Minibinder replacements against an SH3 domain-containing protein

The target was an SH3 domain-containing protein from unclassified Bacteroidota.

Target sequence: MMDRYITIKPWETNAPYHLELLANDLVQVAEKQPDKPEWKDWIWCHDSINSGWVPKHLIAILNNNTGKVLDNYSAKELSIGAGEVITGIQEYCGWVWSVNDESGEKGWLPEEILLKLSA

Starting binder sequence: QDFRFDFSDSGGSPAELIERLAKRFKELLPLEDLSDEEREAVDVLWRAVERLFKAGVSGEEIAETIARLIRLLSRDSPEKLYRFFQALFDARRQ

Computed backbone of the complex, before any changes:
Amino acid sequence: MMDRYITIKPWETNAPYHLELLANDLVQVAEKQPDKPEWKDWIWCHDSINSGWVPKHLIAILNNNTGKVLDNYSAKELSIGAGEVITGIQEYCGWVWSVNDESGEKGWLPEEILLKLSA
Amino acid sequence: QDFRFDFSDSGGSPAELIERLAKRFKELLPLEDLSDEEREAVDVLWRAVERLFKAGVSGEEIAETIARLIRLLSRDSPEKLYRFFQALFDARRQ
Repeated sequence: MMDRYITIKPWETNAPYHLELLANDLVQVAEKQPDKPEWKDWIWCHDSINSGWVPKHLIAILNNNTGKVLDNYSAKELSIGAGEVITGIQEYCGWVWSVNDESGEKGWLPEEILLKLSA
Repeated sequence: QDFRFDFSDSGGSPAELIERLAKRFKELLPLEDLSDEEREAVDVLWRAVERLFKAGVSGEEIAETIARLIRLLSRDSPEKLYRFFQALFDARRQ
């Protein structure tokens, strides 16, 4: 059973585009990863247009700057107001891949703005 | 320290209940002397009530969730917000 949450603060993304990956895609892995402890289990990747954080376990490193994508992935973040209900599909290292229950739209939300409802 | 609401179930369908609560919300709101910050919090909390009902959350769990949200959303005057939502949830005062 998936958990439900309510947002306690708004979350806004101004990015019109985001990294979208399919299994077996090749991506570029940034040579210099941002040195931030909250992102240690993520890897900064890019294609010709977009950049984004990807869970480390989804990228098999092939060489210095190239990785193979192991499963479909979207780096999309959900824009949402406070007081909205979402369904959490997957939690990963401080983020929740979520569905906005009103719109059906999916995207990542930071756990810090979510209050888990009773199981 | 822990705030709890009395949520009286006046019967009827969930849709009828939320409609009655919406009517009470509109009636209670102008009677309160709320700051701009308090009014913003009330609007967020009411949206939460609407969304939780639509999600099928029980009235008791909604009241508990609203009490938790008041503590997270309010720094200065949680007592006004608790009184407002207590009046909203307590149908015995109608």

All structures and binding outcomes here were predicted, and none was measured.

Step 1. The starting binder received L52M, E64D and L72R. L52 had rested on target I6 and L117, and L72 on target I8 and L115, while E64 had no stable contact. Predicted binding was improved, and this became the working design. M52 kept the same partners, D64 stayed free, and R72 lay against I8 while hydrogen bonding to the backbone of target E112. Arginine may have suited this spot by combining a greasy stem with a polar tip, though its effect was not isolated.

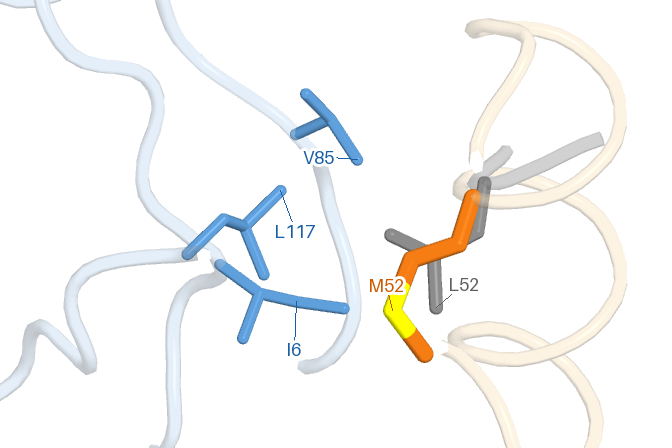
L52M beside target I6, V85 and L117, with the old side chain gray, the new one orange and target residues blue. These views use one predicted model apiece and draw its polar contacts as dashes; the text counts only contacts that most of the models share.

Step 2. R51S and L73N replaced an arginine salt-bridged to target E84 and a leucine touching target I8. Predicted affinity fell sharply, and neither was kept. S51 and binder R72 hydrogen bonded to the target backbone at G83 and L114, respectively, but N73 made no lasting contact. Losing the salt bridge, the hydrophobic leucine or both could have been responsible.

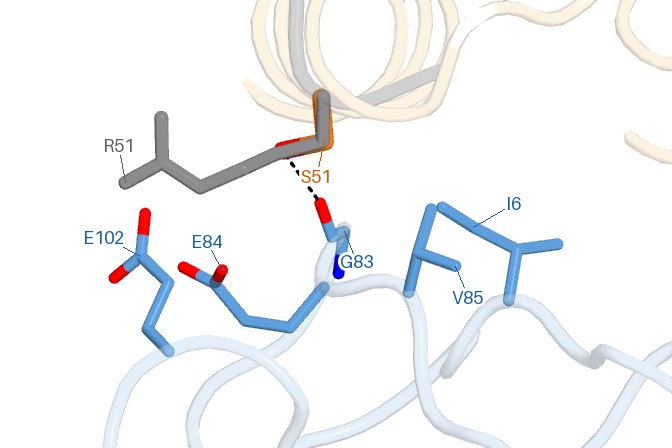
R51S near target G83, E84, V85 and E102.

Step 3. A48S and L69M changed two residues lying on target I6, with L69 also reaching target L115. Predicted binding was essentially unchanged, so the working design stood. S48 still met I6, and M69 touched I6 and I8. A small residue at 48 and a flexible hydrophobic one at 69 apparently covered this patch adequately.

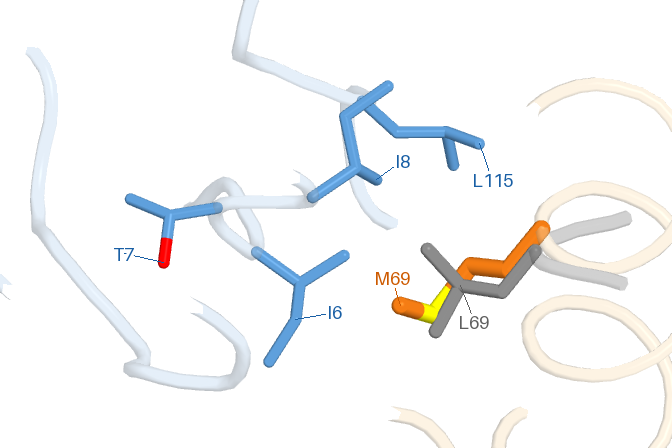
L69M among target I6, I8 and L115.

Step 4. Next came V44S and R68W. V44 had touched target A82, while R68 lay along target L115 and hydrogen bonded to the K116 backbone. The variant was predicted to bind far worse and was dropped. It could not be placed reliably on the target, leaving new contacts unknown. Serine offers less nonpolar surface and tryptophan lacks arginine's flexible reach, so either might have mattered.

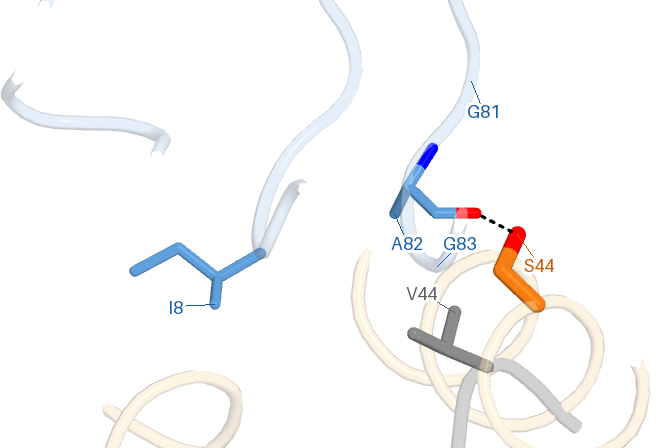
V44S beside target I8, A82 and G83.

Step 5. A48R, R51M and R72M were combined. On the target, A48 had contacted I6, R51 had paired with E84, and R72 had met I8 and the E112 backbone. The set was predicted to weaken binding greatly and was discarded. No dependable arrangement of the complex emerged. Crowding at 48 was a plausible cause, as was methionine's inability to replace the arginines' polar bonds.

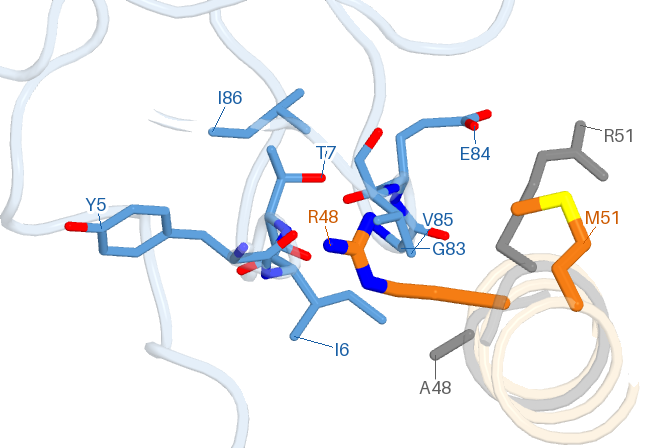
R51M and A48R laid onto the earlier pose, near target I6, G83, E84 and V85.

Step 6. R47K altered a residue resting on target G83, and L69I one resting on target I6 and L115. Predicted binding was reduced, and the working design was retained. K47 added a salt bridge to target E84 and a hydrogen bond to the A82 backbone, whereas I69 touched only I8. The new polar bonds seemingly could not offset poorer hydrophobic packing.

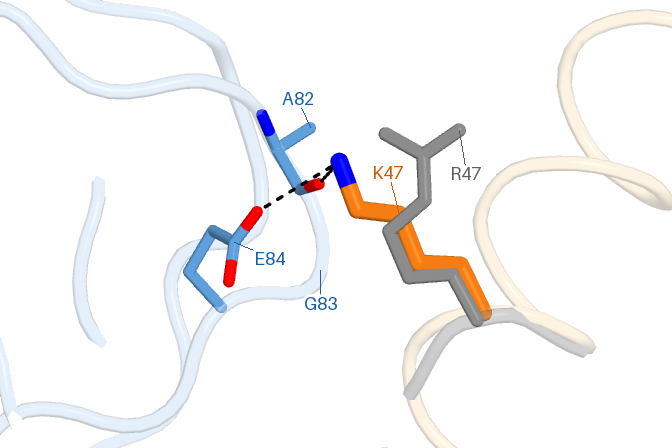
R47K with target A82, G83 and E84.

Step 7. R51K and L69V replaced the arginine paired with target E84 and the leucine on target I6 and L115. Predicted affinity fell steeply, and both were set aside. K51 formed salt bridges with target E84 and E102, while V69 reached only I8. Valine, like isoleucine, branches close to the backbone, a shape that may have fitted position 69 poorly.

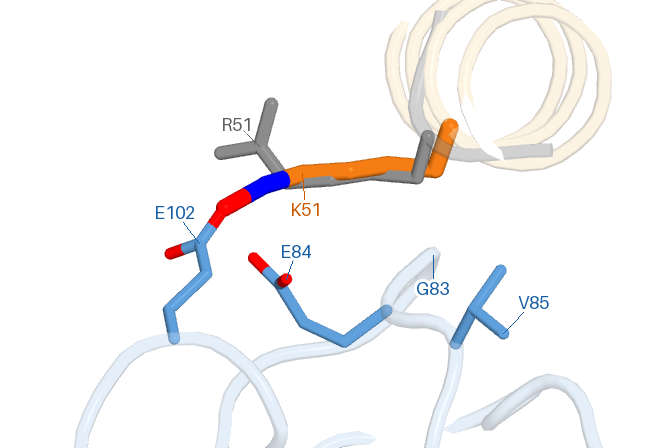
R51K near target E84, V85 and E102.

Step 8. A48I, R51N and E61G changed the binder's contacts with target I6, E84 and S118, respectively. The combination was predicted to diminish binding severely and was not kept. I48 touched target I6 and I8, N51 hydrogen bonded to the G83 backbone, and G61 only grazed S118. Binder R47, R68 and L69 lost their packing on G83, L115 and I6, suggesting that bulk at 48 might have displaced its neighbors.

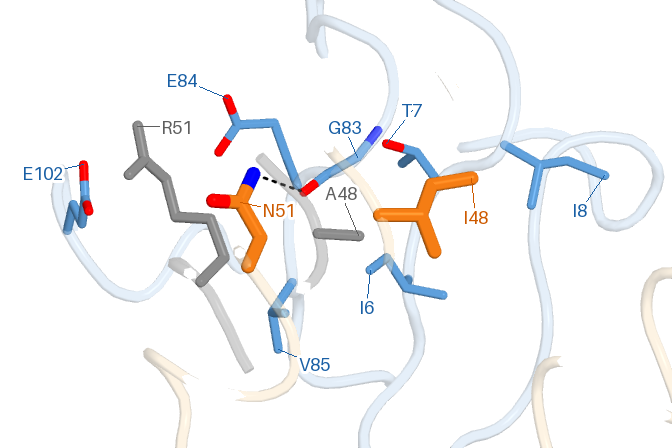
R51N and A48I beside target I6, I8, G83 and E84.

Step 9. R51S was paired with E61Q. R51 had formed a salt bridge with target E84, and E61 had hydrogen bonded to target S118 and its backbone. Predicted affinity rose, making this the working design. S51 hydrogen bonded to E84 and the G83 backbone, Q61 kept the S118 backbone bond, and binder R47 gained a salt bridge to target E102. Serine may have allowed a better polar network, although E61Q could also have helped. In hindsight, L73N looked the likelier liability in step 2.

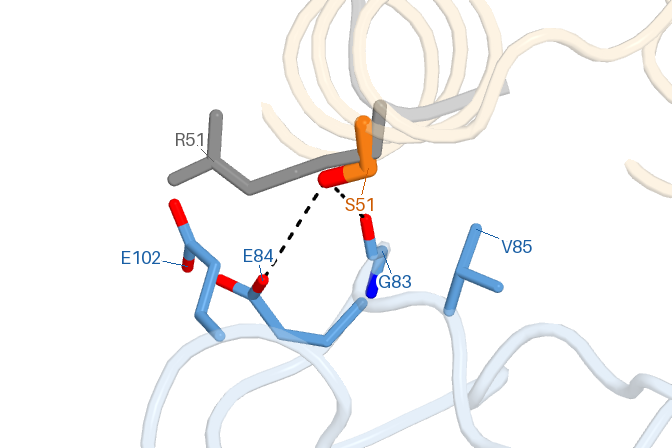
R51S with target G83, E84, V85 and E102.

Step 10. S51W, M52V and V57F were introduced together. S51 had bonded to target G83 and E84, while M52 skimmed target I6, V85 and L117, and V57 skimmed R4 and L117. The variant was predicted to bind worse and was dropped. The binder shifted, putting W51 on target R4, V85 and L117, with V52 and F57 also on L117. The added packing probably failed to repay the lost salt bridges from binder R47 and K54 to E102, and the lost bond from the binder's A55 backbone to R4.

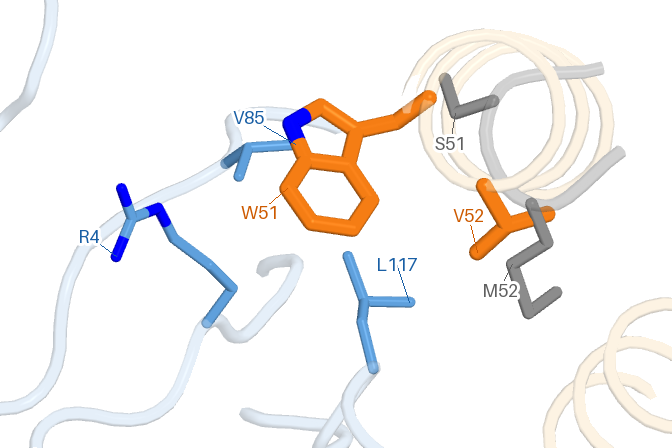
S51W and M52V near target R4, V85 and L117, with the old binder laid onto the new pose.

Step 11. The replacements were R47Q, A48S and D64N. R47 had salt-bridged target E84 and E102, A48 had touched I6, and D64 by now hydrogen bonded to S118. Predicted binding was reduced, and none was retained. Q47 kept only its packing on target G83, S48 stayed on I6, and N64 let go of S118. Since A48S had been tolerated in step 3, removing the charges seemed the likelier cause.

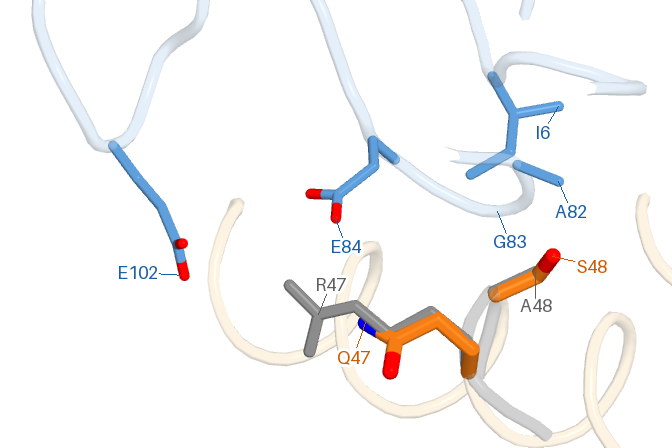
R47Q and A48S beside target I6, G83, E84 and E102.

Step 12. V44A, Q61H and L69H altered residues that met the target at A82, at the S118 backbone, and at I6 and L115, respectively. They were predicted to weaken binding greatly, leaving the working design in place. The modelled complex was too uncertain to show contacts. A polar ring on the hydrophobic patch, or less coverage of A82, might have explained the loss.

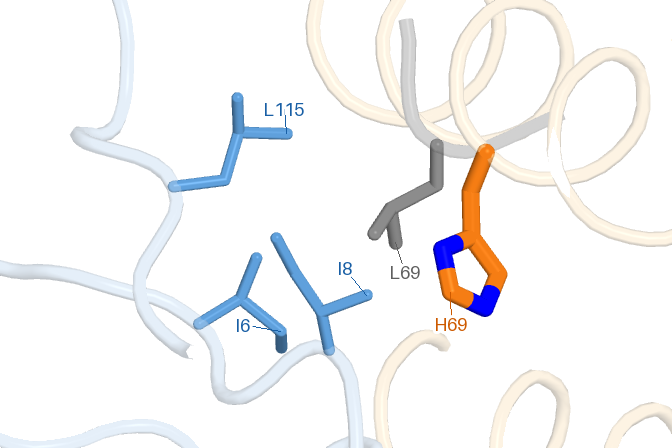
L69H laid onto the earlier pose, among target I6, I8 and L115.

Step 13. D64Y, R72H and L73F all fell in the binder's third helix. D64 had bonded to target S118, R72 had leaned on target I8, and L73 had just brushed it. Predicted affinity fell, and the set was discarded. H72 and F73 both contacted I8, but Y64 hardly reached S118. Binder M52 gained packing on I6 while A48 lost it and R47 left G83, so the rings may have unsettled the neighboring helix.

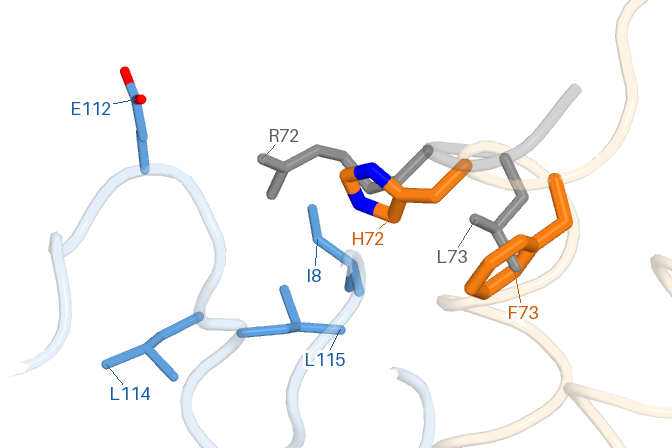
R72H and L73F near target I8, E112, L114 and L115.

Step 14. V44T changed the valine on target A82, and R93A a loop residue without a lasting target contact. Predicted binding stayed about the same, and neither was adopted. T44 still rested on A82, and A93 remained unengaged. Threonine's valine-like shape probably preserved the fit.

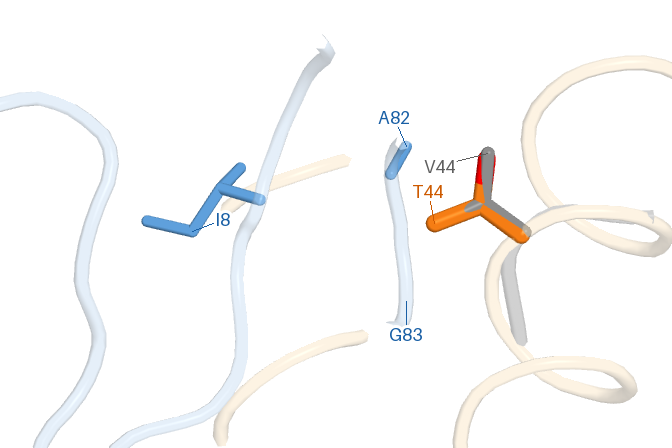
V44T with target I8, A82 and G83.

Step 15. S51L and D64L replaced side chains that hydrogen bonded to the target, S51 at G83 and E84, and D64 at S118. The pair was predicted to diminish binding sharply and was rejected. No trustworthy placement was found. Leucine side chains cannot make those bonds and presumably suited these polar sites poorly, though their separate costs were unknown.

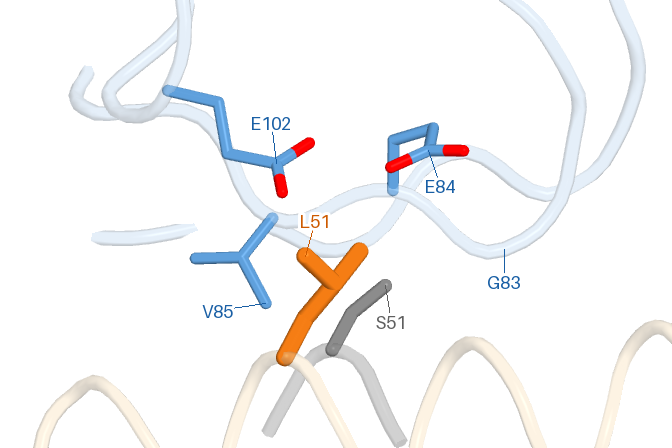
S51L laid onto the earlier pose, near target G83, E84 and E102.

Step 16. Q61A and I70A shortened a residue bonded to the target's S118 backbone and another with no regular target partner. Predicted binding was roughly unchanged, and the working design stood. A61 only grazed S118, and A70 stayed off the target. The glutamine's hydrogen bond therefore appeared dispensable.

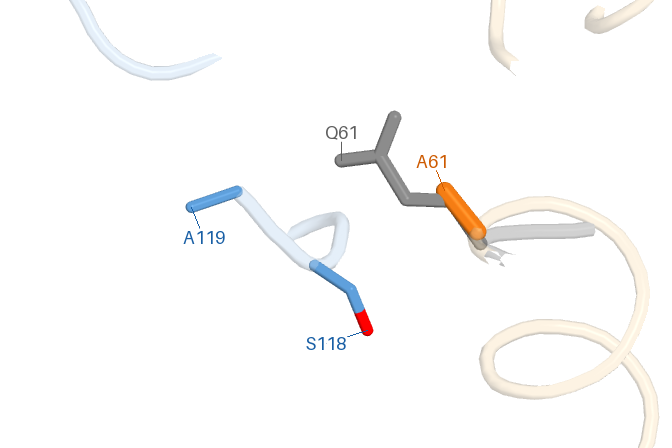
Q61A beside target S118 and A119.

Step 17. A48F, T65S and L69A were made where A48 had touched target I6, T65 target L117, and L69 target I6 and L115. The variant was predicted to bind much worse and was not kept. Its position on the target remained unresolved. Phenylalanine may have crowded I6, while the smaller residues may have left hydrophobic surface uncovered.

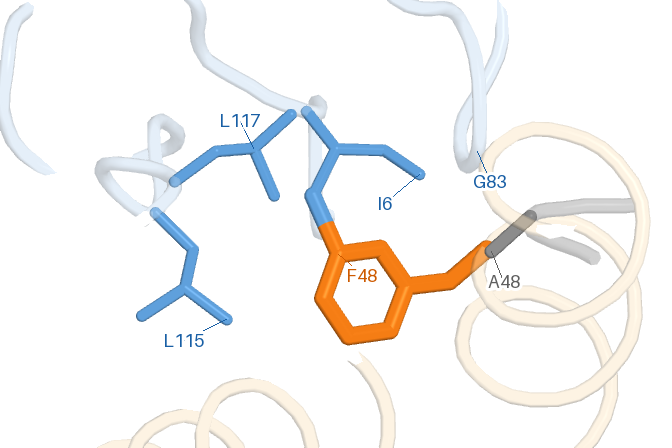
A48F laid onto the earlier pose, among target I6, G83, L115 and L117.

The best design came from step 9, carried R51S, L52M, E61Q, E64D and L72R, and was predicted to bind far better than the start, in a confidently modelled complex.

Final binder sequence: QDFRFDFSDSGGSPAELIERLAKRFKELLPLEDLSDEEREAVDVLWRAVESMFKAGVSGEQIADTIARLIRRLSRDSPEKLYRFFQALFDARRQ

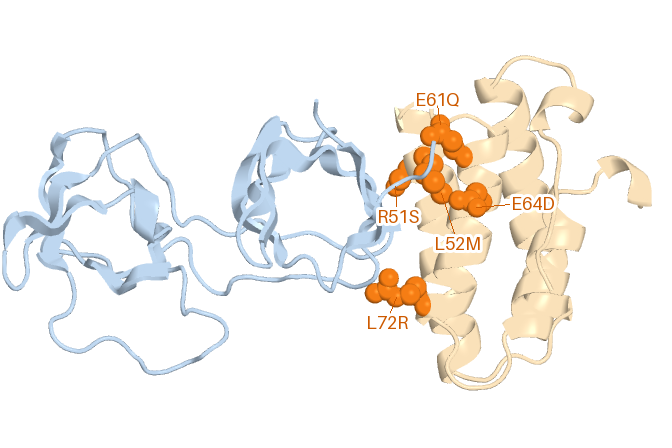
The whole final complex, with the target pale blue, the binder pale orange and side chains differing from the start as orange spheres.

Because replacements always came in groups, preferences at single positions remained inferences. Over the target's hydrophobic I6, I8, L115 and L117, the predictions favored a binder with a small residue at 48 and leucine or methionine at 69, flanked by T65, R68 and R72, with L73 retained. Valine or threonine at 44 suited target A82. Around target G83, E84 and E102, they favored positive R47 and K54 with a small, hydrogen-bonding S51. Aspartate at 64 suited target S118, while position 61 tolerated alanine.

The predictions disfavored designs with bulk at 48, large hydrophobic residues at 51, or lost charge at 47, 64, 68 or 72, as well as those with a short, polar or beta-branched side chain at 69.